# Minibinder replacements against a biotin carboxylase N-terminal domain-containing protein

The target was a biotin carboxylase N-terminal domain-containing protein from Bacillota.

Target sequence: MIHKLFVANRGEIALRILRTCREMGITCVIGYSKADKESLPVLLADEAVCIGDSLASDSYLNAGSIIQAACLCGCDAIHPGFGFLSENAEFARMVEACGLVFVGPRWQV

Starting binder sequence: MTLKDLSNEDQLTLFIMGIEAEGSPDFERYVEAAGALIAKKLGISLDQAMEAAAKSFSGELSEDEVNELIERFQQ

Modelled complex:
């Protein structure tokens, strides 16, 4: 049972996930890069935390920062962003090794 | 049983797959992944599960229509 989801995503996709989480009674934490601080998902989120600088490599692709932020916020699940870590099997294993649920397709070879 | 009887983890996973599948060149790949989950959890054939997933992700069927389709497959 997921109670609190960390979402390392942005824009319209983050908004759709936020809205669905609210409908399902799941608390949603939005992890955002510095460039996205004033974005609508961040402003509307239950909780929001900066995960890094404006470049995706410093934020949305930074596995360590995402996992650390999710743990510090008390999340029990992580959804990585589209085209970021969502297809990264090693990231999925890192999330699970930390006792968190990885939410996303499982395309591990 | 229907998609509404899945755990919130599985429901959220399927929802996110649907968002990712919209307009994606990997649409069929998402249908296969979602179909595998649905078939395993709801006990219908992989082909039936993939049909339900495809019609849901394409917007051809509403949520209620997809659940009705799944119930028919379980008869």
């Amino acid at each position: 049972m997921i109670h609190k989801l960390f979402v390392a995503n942005r824009g319209e996709i983050a908004l759709r996930i936020l809205r669905t989480c609210r409908e399902m009674g799941i608390t949603c934490v939005i992890g955002y890069s510095k460039a996205d601080k004033e974005s609508l998902p961040v402003l509307l989120a239950d909780e929001a935390v900066c995960i890094g600088d404006s470049l995706a490599s410093d934020s949305y692709l930074n596995a360590g920062s995402i996992i650390q932020a999710a743990c510090l916020c008390g999340c029990d699940a992580i959804h990585p962003g589209f085209g970021f870590l969502s297809e990264n099997a090693e990231f999925a294993r890192m999330v699970e090794a930390c006792g968190l649920v990885f939410v996303g397709p499982r395309w591990q070879v | 049983m229907t998609l509404k009887d899945l755990s919130n983890e599985d429901q959220l996973t399927l929802f996110i797959m649907g968002i990712e599948a919209e307009g994606s060149p990997d649409f069929e790949r998402y249908v296969e992944a979602a179909g595998a989950l649905i078939a395993k959890k709801l006990g219908i054939s992989l082909d039936q599960a993939m049909e339900a997933a495809a019609k849901s992700f394409s917007g051809e069927l509403s949520e209620d229509e997809v659940n009705e389709l799944i119930e028919r497959f379980q008869q």

All complexes were modelled, and the binding outcomes drawn from them were predictions, not measurements.

## 1. E22->A

Making E22->A in the starting binder sent predicted binding sharply down. The loop glutamate had formed a salt bridge with target R16, which alanine cannot do. The new design could not be placed reliably on the target, so it was unclear whether the lost charge was the cause. The starting binder remained the parent, the design on which further replacements were made.

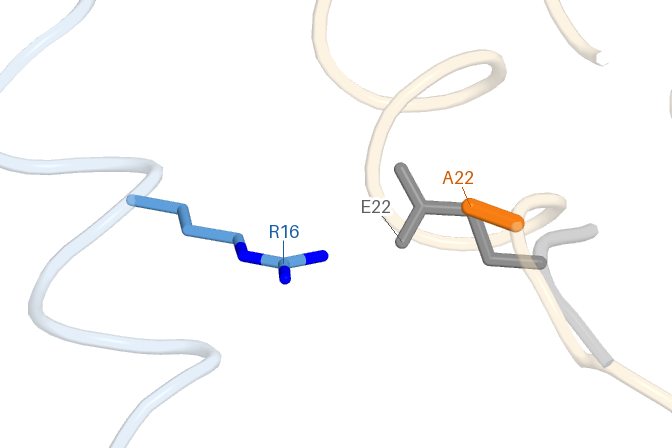
E22->A beside target R16, with the old side chain gray, the new one orange and the target blue. These views use one predicted model apiece and draw its polar contacts as dashes; the text goes by what most predictions agree on, which may be fewer bonds.

## 2. F15->V, E20->Q, R29->F

Together, F15->V, E20->Q and R29->F weakened predicted affinity. In the parent's first helix, F15 lay against target R16, I17 and T20, and E20 against target F82; in its second, R29 met target W107. Shortening position 15 or removing either charge might have mattered, but no dependable complex emerged to distinguish them. None was kept.

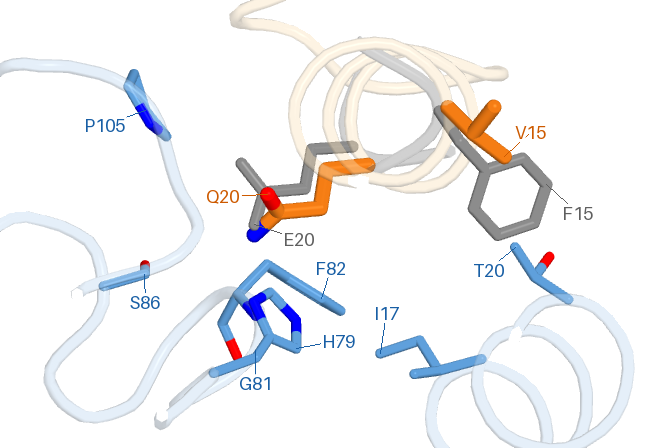
E20->Q and F15->V near target I17, T20, H79 and F82.

## 3. R29->K

With R29->K in place, modelled binding was about the same as for the parent. Lysine rested against target W107 as arginine had, suggesting that either long, positive side chain could lie along the indole ring. R29 was retained.

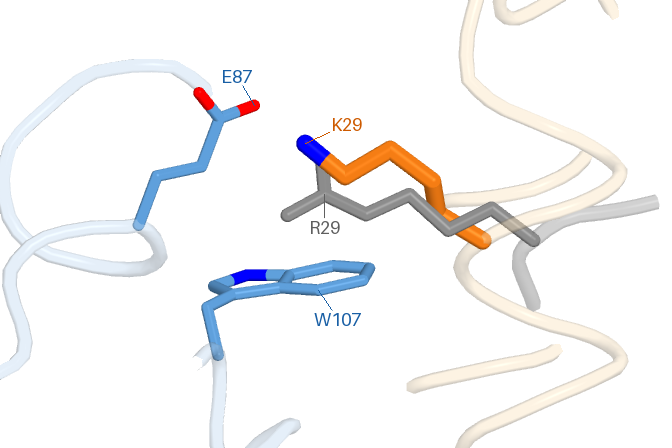
R29->K with target E87 and W107.

## 4. F15->R

The predicted effect of F15->R on affinity was strongly beneficial. Phenylalanine had contacted target R16, I17 and T20, whereas arginine lay along target T20 and M24 and formed a salt bridge with E23 on the same target helix. Arginine probably suited this spot because its stem supplied packing while its tip met an acid. Binder L12 also gained contact with target I26, and binder I19 with target I17. This design became the parent.

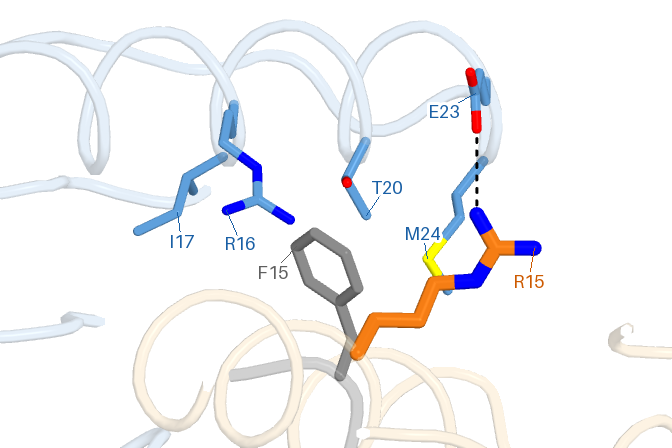
F15->R among target R16, I17, T20, E23 and M24.

## 5. G18->A

When it came to G18->A, predicted binding stayed where it was. Alanine generally favors a helix more than glycine does, but neither residue made lasting contact with the target from this first-helix position. The parent was unchanged.

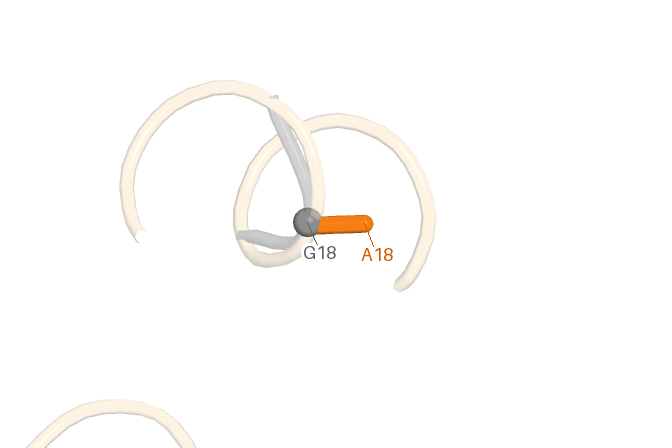
G18->A, with no target residue near enough to be drawn.

## 6. E9->L

When E9->L was made, computed binding stayed put. Both side chains reached from the first helix to target I2 and V101. Glutamate's methylene groups apparently served this nonpolar patch as well as leucine did, and E9 was kept.

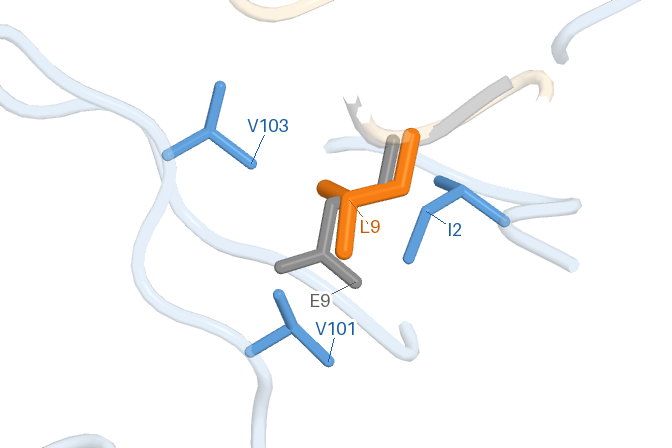
E9->L with target I2, V101 and V103.

## 7. N8->D

The replacement N8->D weakened predicted affinity. Near the start of the first helix, asparagine had nestled against target M1 and I2 and hydrogen-bonded to the I2 backbone. Aspartate only grazed target M1, I2 and M24, and binder L12 lost contact with target I26. Since the two side chains are similar in size, the missing amide donor or the added charge was the likely cause. The parent kept N8.

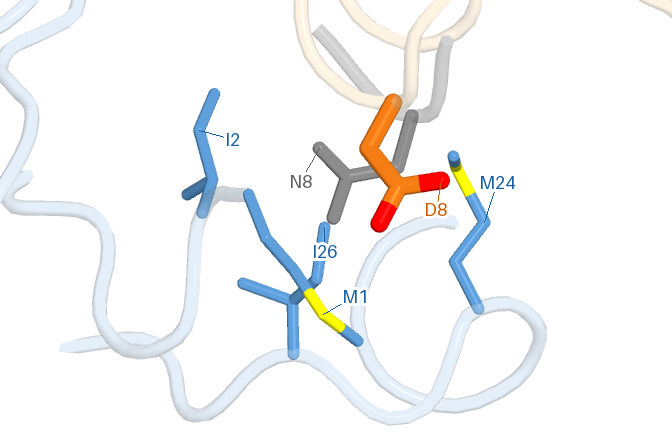
N8->D near target M1, I2, M24 and I26.

## 8. T13->S, E32->R, A49->G

With T13->S, E32->R and A49->G in place, expected binding roughly matched the parent's. Serine, like threonine, only brushed target V103 and G104 from the first helix. Binder positions 32 and 49, in the second and third helices, had no persistent target contact before or after, which may explain why even a charge reversal was tolerated. The parent stood.

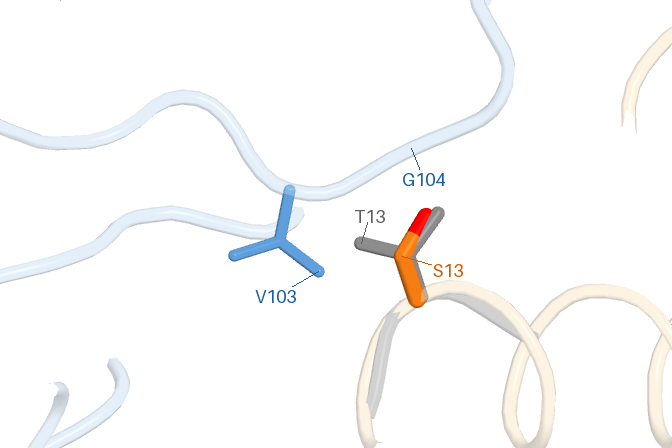
T13->S beside target V103 and G104.

## 9. T13->N, E20->I, Y30->V

The computed effect of T13->N, E20->I and Y30->V on affinity was detrimental. Binder N13 settled against target V103 and hydrogen-bonded to the target's G104 backbone. Binder I20 contacted target F82 and P105 but lacked the hydrogen bond that E20 made to target H79 in this parent. In the second helix, Y30 had reached target F82 and W107, while valine held no lasting contact.

Binder L12 and I19 also lost target L5 and I13, respectively. The losses seemed to outweigh the gains, though no single replacement could be blamed, and the set was dropped.

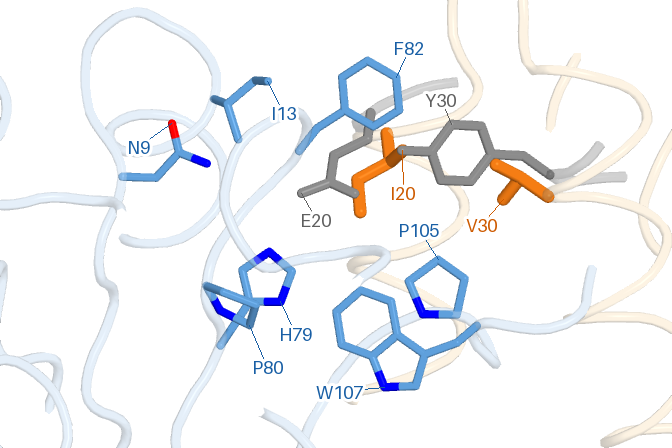
E20->I and Y30->V near target H79, F82, P105 and W107.

## 10. E22->Y

As for E22->Y, modelled binding stayed about where it was. Tyrosine gave up the loop's salt bridge with target R16 without finding another steady partner, and binder L12 lost target L5. The bridge therefore appeared dispensable in this parent. The contacts did not explain the contrast with E22->A, which had been tried before the binder carried R15. E22 stayed.

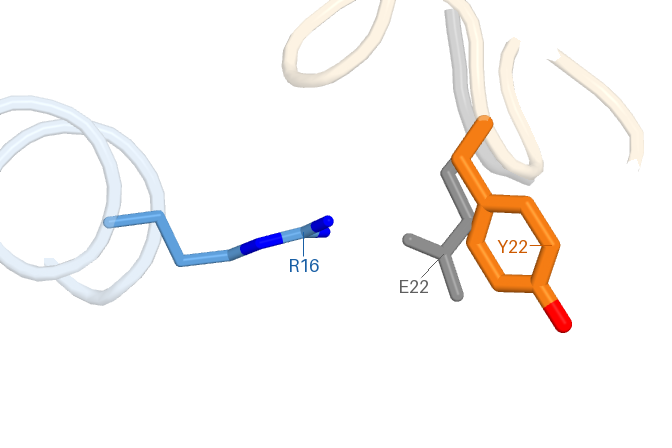
E22->Y beside target R16.

## 11. R29->Y

Making R29->Y left predicted binding about level. In this parent, arginine both leaned on target W107 and formed a salt bridge with target E87; tyrosine kept only the former contact. Binder A33 gained target P105, while binder L12 lost target L5. Aromatic packing may have offset the missing charge pair. The replacement was not carried forward.

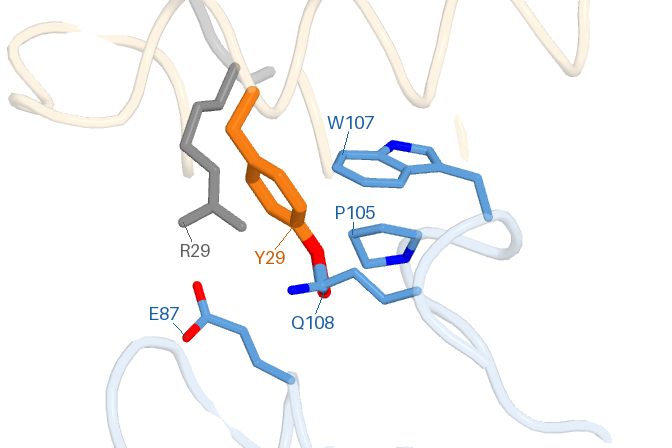
R29->Y with target E87, P105 and W107.

## 12. E9->V, T13->N, R29->F

Combining E9->V, T13->N and R29->F lowered modelled affinity. Valine preserved the contacts with target I2 and V101, and asparagine lay against target V103 and G104, again bonding to the G104 backbone. Phenylalanine met target P105 in place of E87 and W107.

Binder Y30 also lost target W107, while binder N8 and L12 lost their packing against target I2 and L5, respectively. Loosening at both ends of the interface plausibly explained the decline, and the parent was retained.

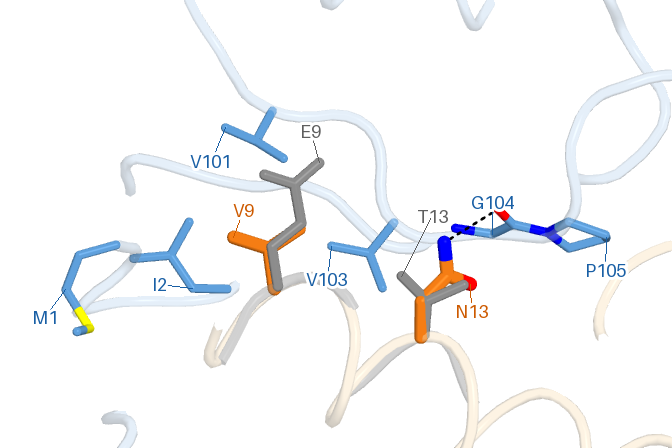
E9->V and T13->N near target I2, V101, V103 and G104.

## 13. N8->M, I16->S, Y30->M

With N8->M, I16->S and Y30->M in place, predicted binding was far weaker than for the parent. Binder N8 had bonded to the target's I2 backbone, binder I16 had covered target I17 and H79 from the middle of the first helix, and binder Y30 had met target F82 and W107. An amide, a branched hydrophobe and an aromatic ring went at once, and the modelled complex was too uncertain to apportion the damage. All three replacements were discarded.

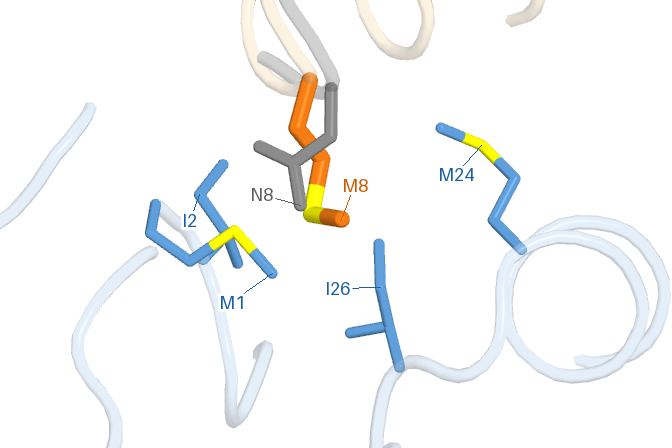
N8->M near target M1, I2, M24 and I26.

## 14. L12->A, E20->D, A33->G

The expected effect of L12->A, E20->D and A33->G on affinity was severely detrimental. In the first helix, L12 had sat among target L5, M24, I26 and V103, and E20 had reached target H79 and F82. Binder A33 had only skimmed target P105 and W107. Each replacement shortened a side chain, and emptying the leucine's hydrophobic site was one plausible cause, though no trustworthy binding position was found. The parent stayed.

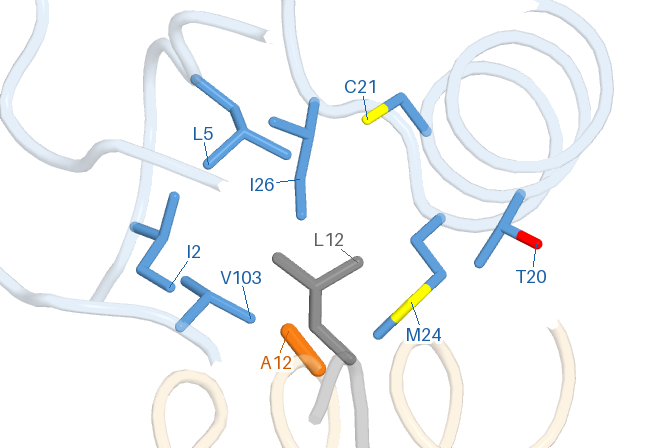
L12->A among target L5, M24, I26 and V103.

## 15. N8->I

When it came to N8->I, computed binding got much worse. Isoleucine's side chain cannot reproduce asparagine's hydrogen bond to the target's I2 backbone, and the design had no well-defined placement. Together with N8->D, this suggested that the site beside target M1 and I2 called for a small, neutral hydrogen-bonding group. N8 was kept.

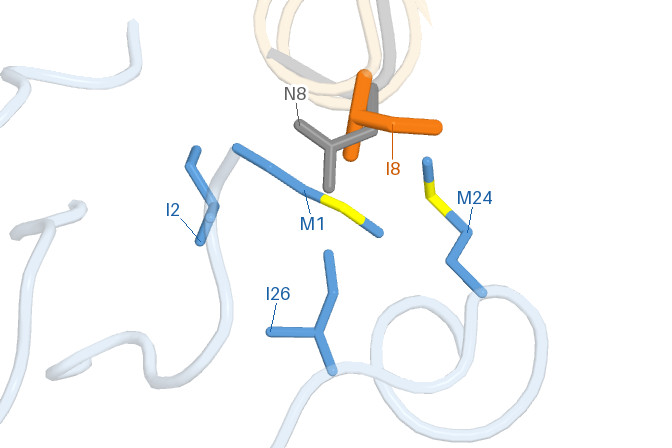
N8->I beside target M1, I2, M24 and I26.

## 16. S7->P, T13->S, G18->A

Making S7->P, T13->S and G18->A sent predicted binding sharply up. Proline, in the loop before the first helix, lightly touched target M1, where serine had made no steady contact. Binder S13 rested against target V103 and hydrogen-bonded to its backbone, a firmer engagement than threonine's, while binder A18 stayed off the target. Binder E9 gained a hydrogen bond to the target's M1 backbone, binder L12 exchanged target L5 and I26 for T20 and C21, and binder I19 lost target I13.

These changes suggested that the helix had reseated, perhaps helped by a stiffer start and a better helix former at position 18. G18->A had been neutral alone and T13->S in other company, but S7->P was never isolated, so the credit belonged to the combination. This design became the parent.

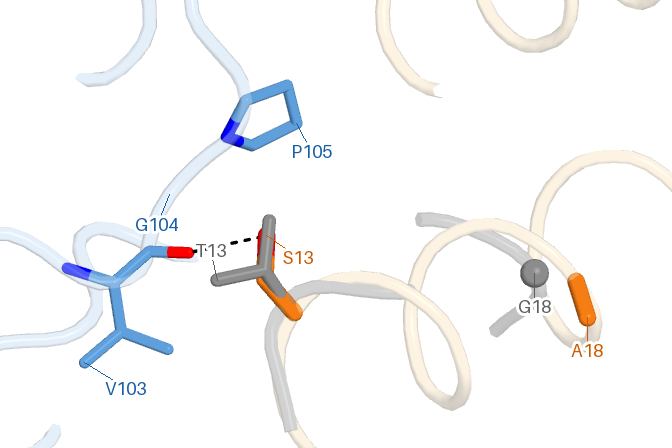
T13->S and G18->A, with target V103, G104 and P105.

## 17. E9->W, E20->S, R29->H

Together, E9->W, E20->S and R29->H greatly weakened predicted affinity. In the new parent, E9 fitted against target M1, I2 and V101, and binder E20 lay on target I13 while forming a salt bridge with target R16. Binder R29 engaged target E87 and W107. Crowding by tryptophan or the loss of both charge pairs could have been responsible, but the binder's placement was too doubtful to tell. The set was not kept.

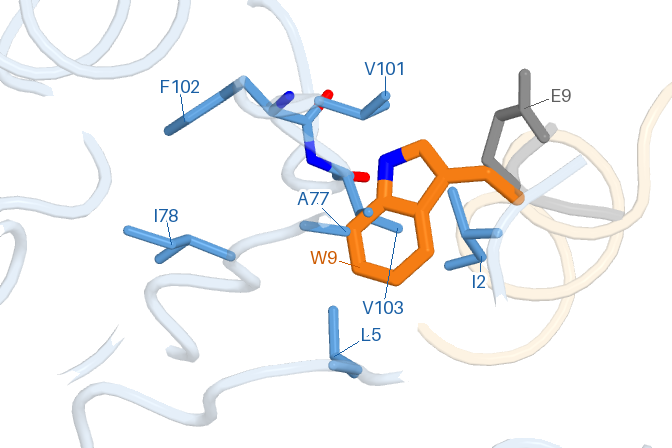
E9->W, laid onto the parent's pose, near target I2, L5, V101 and V103.

## 18. E20->G, R29->Q, Y30->L

With E20->G, R29->Q and Y30->L in place, modelled binding was much weaker than for the parent. Glycine gave up target I13 and R16 and only grazed target F82. Glutamine kept target W107 but lost the bridge to target E87, and leucine met target F82 and P105 instead of W107.

The first helix gained some contacts, including a hydrogen bond from S13 to the target's G104 backbone, but binder E9 lost target V101 and binder L12 lost target T20 and C21. Missing salt bridges and a flexible glycine within the helix may both have disturbed the fit. The parent was unchanged.

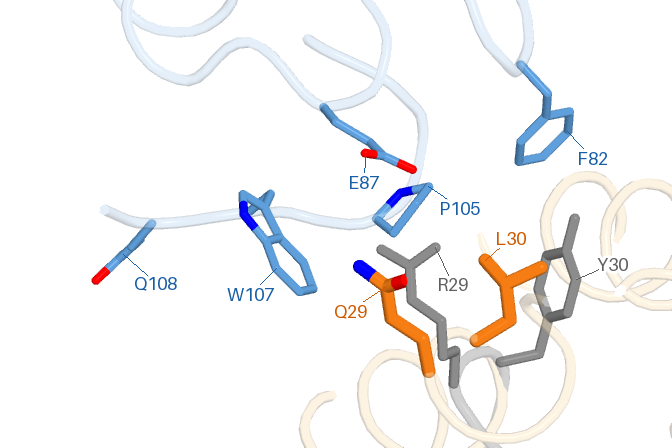
Y30->L and R29->Q near target F82, E87, P105 and W107.

## 19. S13->K, I16->H, A33->W

The predicted effect of S13->K, I16->H and A33->W on affinity was highly detrimental. Serine had bonded to the target's V103 backbone, isoleucine had fitted against target I17, T20 and H79, and alanine had just reached target P105 and R106. Larger or more polar groups probably fitted these close quarters poorly, although no reliable complex was available to confirm it. None was carried forward.

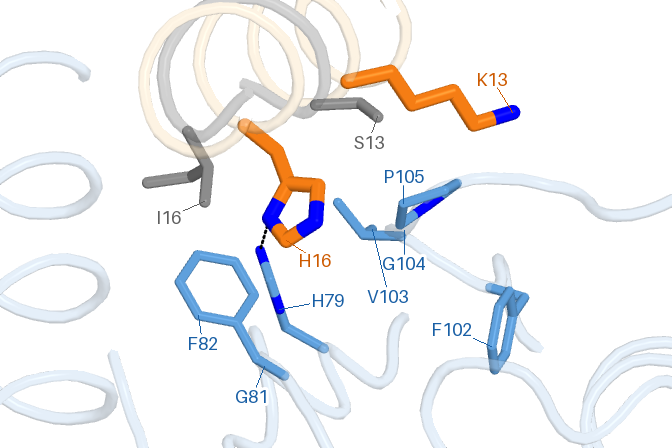
I16->H and S13->K near target H79, F82, V103 and G104.

## The final design and what the target favored

Design 16 was the best overall. It carried S7->P, T13->S, F15->R and G18->A, had a confidently modelled interface, and was predicted to bind far better than the starting binder.

Final binder sequence: MTLKDLPNEDQLSLRIMAIEAEGSPDFERYVEAAGALIAKKLGISLDQAMEAAAKSFSGELSEDEVNELIERFQQ

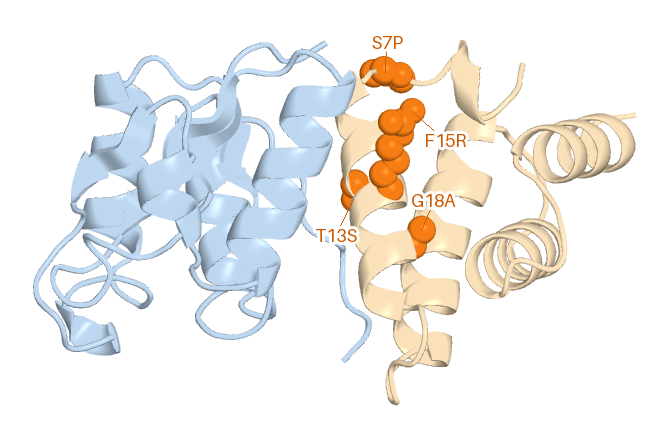
The whole final complex, with the target pale blue, the binder pale orange and side chains that differ from the start as orange spheres.

The predictions favored a first helix with a hydrophobic center flanked by hydrogen bonds to the target's backbone. Binder L12 lay against target T20, C21, M24 and V103, and binder I16 against target I17, T20 and H79, while binder N8, E9 and S13 bonded to the backbone of target I2, M1 and V103, respectively. Single replacements most clearly supported asparagine at position 8 and arginine at 15. That arginine still lay along target T20 and M24 in the final complex, though its bridge to target E23 was no longer seen. Binder P7, S13 and A18 were favored as a set.

Less directly, the predictions favored glutamate at binder position 20, paired with target R16, and tyrosine at 30 against target W107. Arginine, lysine or tyrosine at 29 could also lie against that tryptophan. Leucine at 9 and tyrosine at 22 were tolerated without benefit.

The replacements to avoid, by these predictions, were aspartate or isoleucine at binder position 8 and, at least in the starting binder, alanine at 22. Every design that replaced binder L12, I16, E20 or Y30 also fared worse, although those positions were changed only in combinations.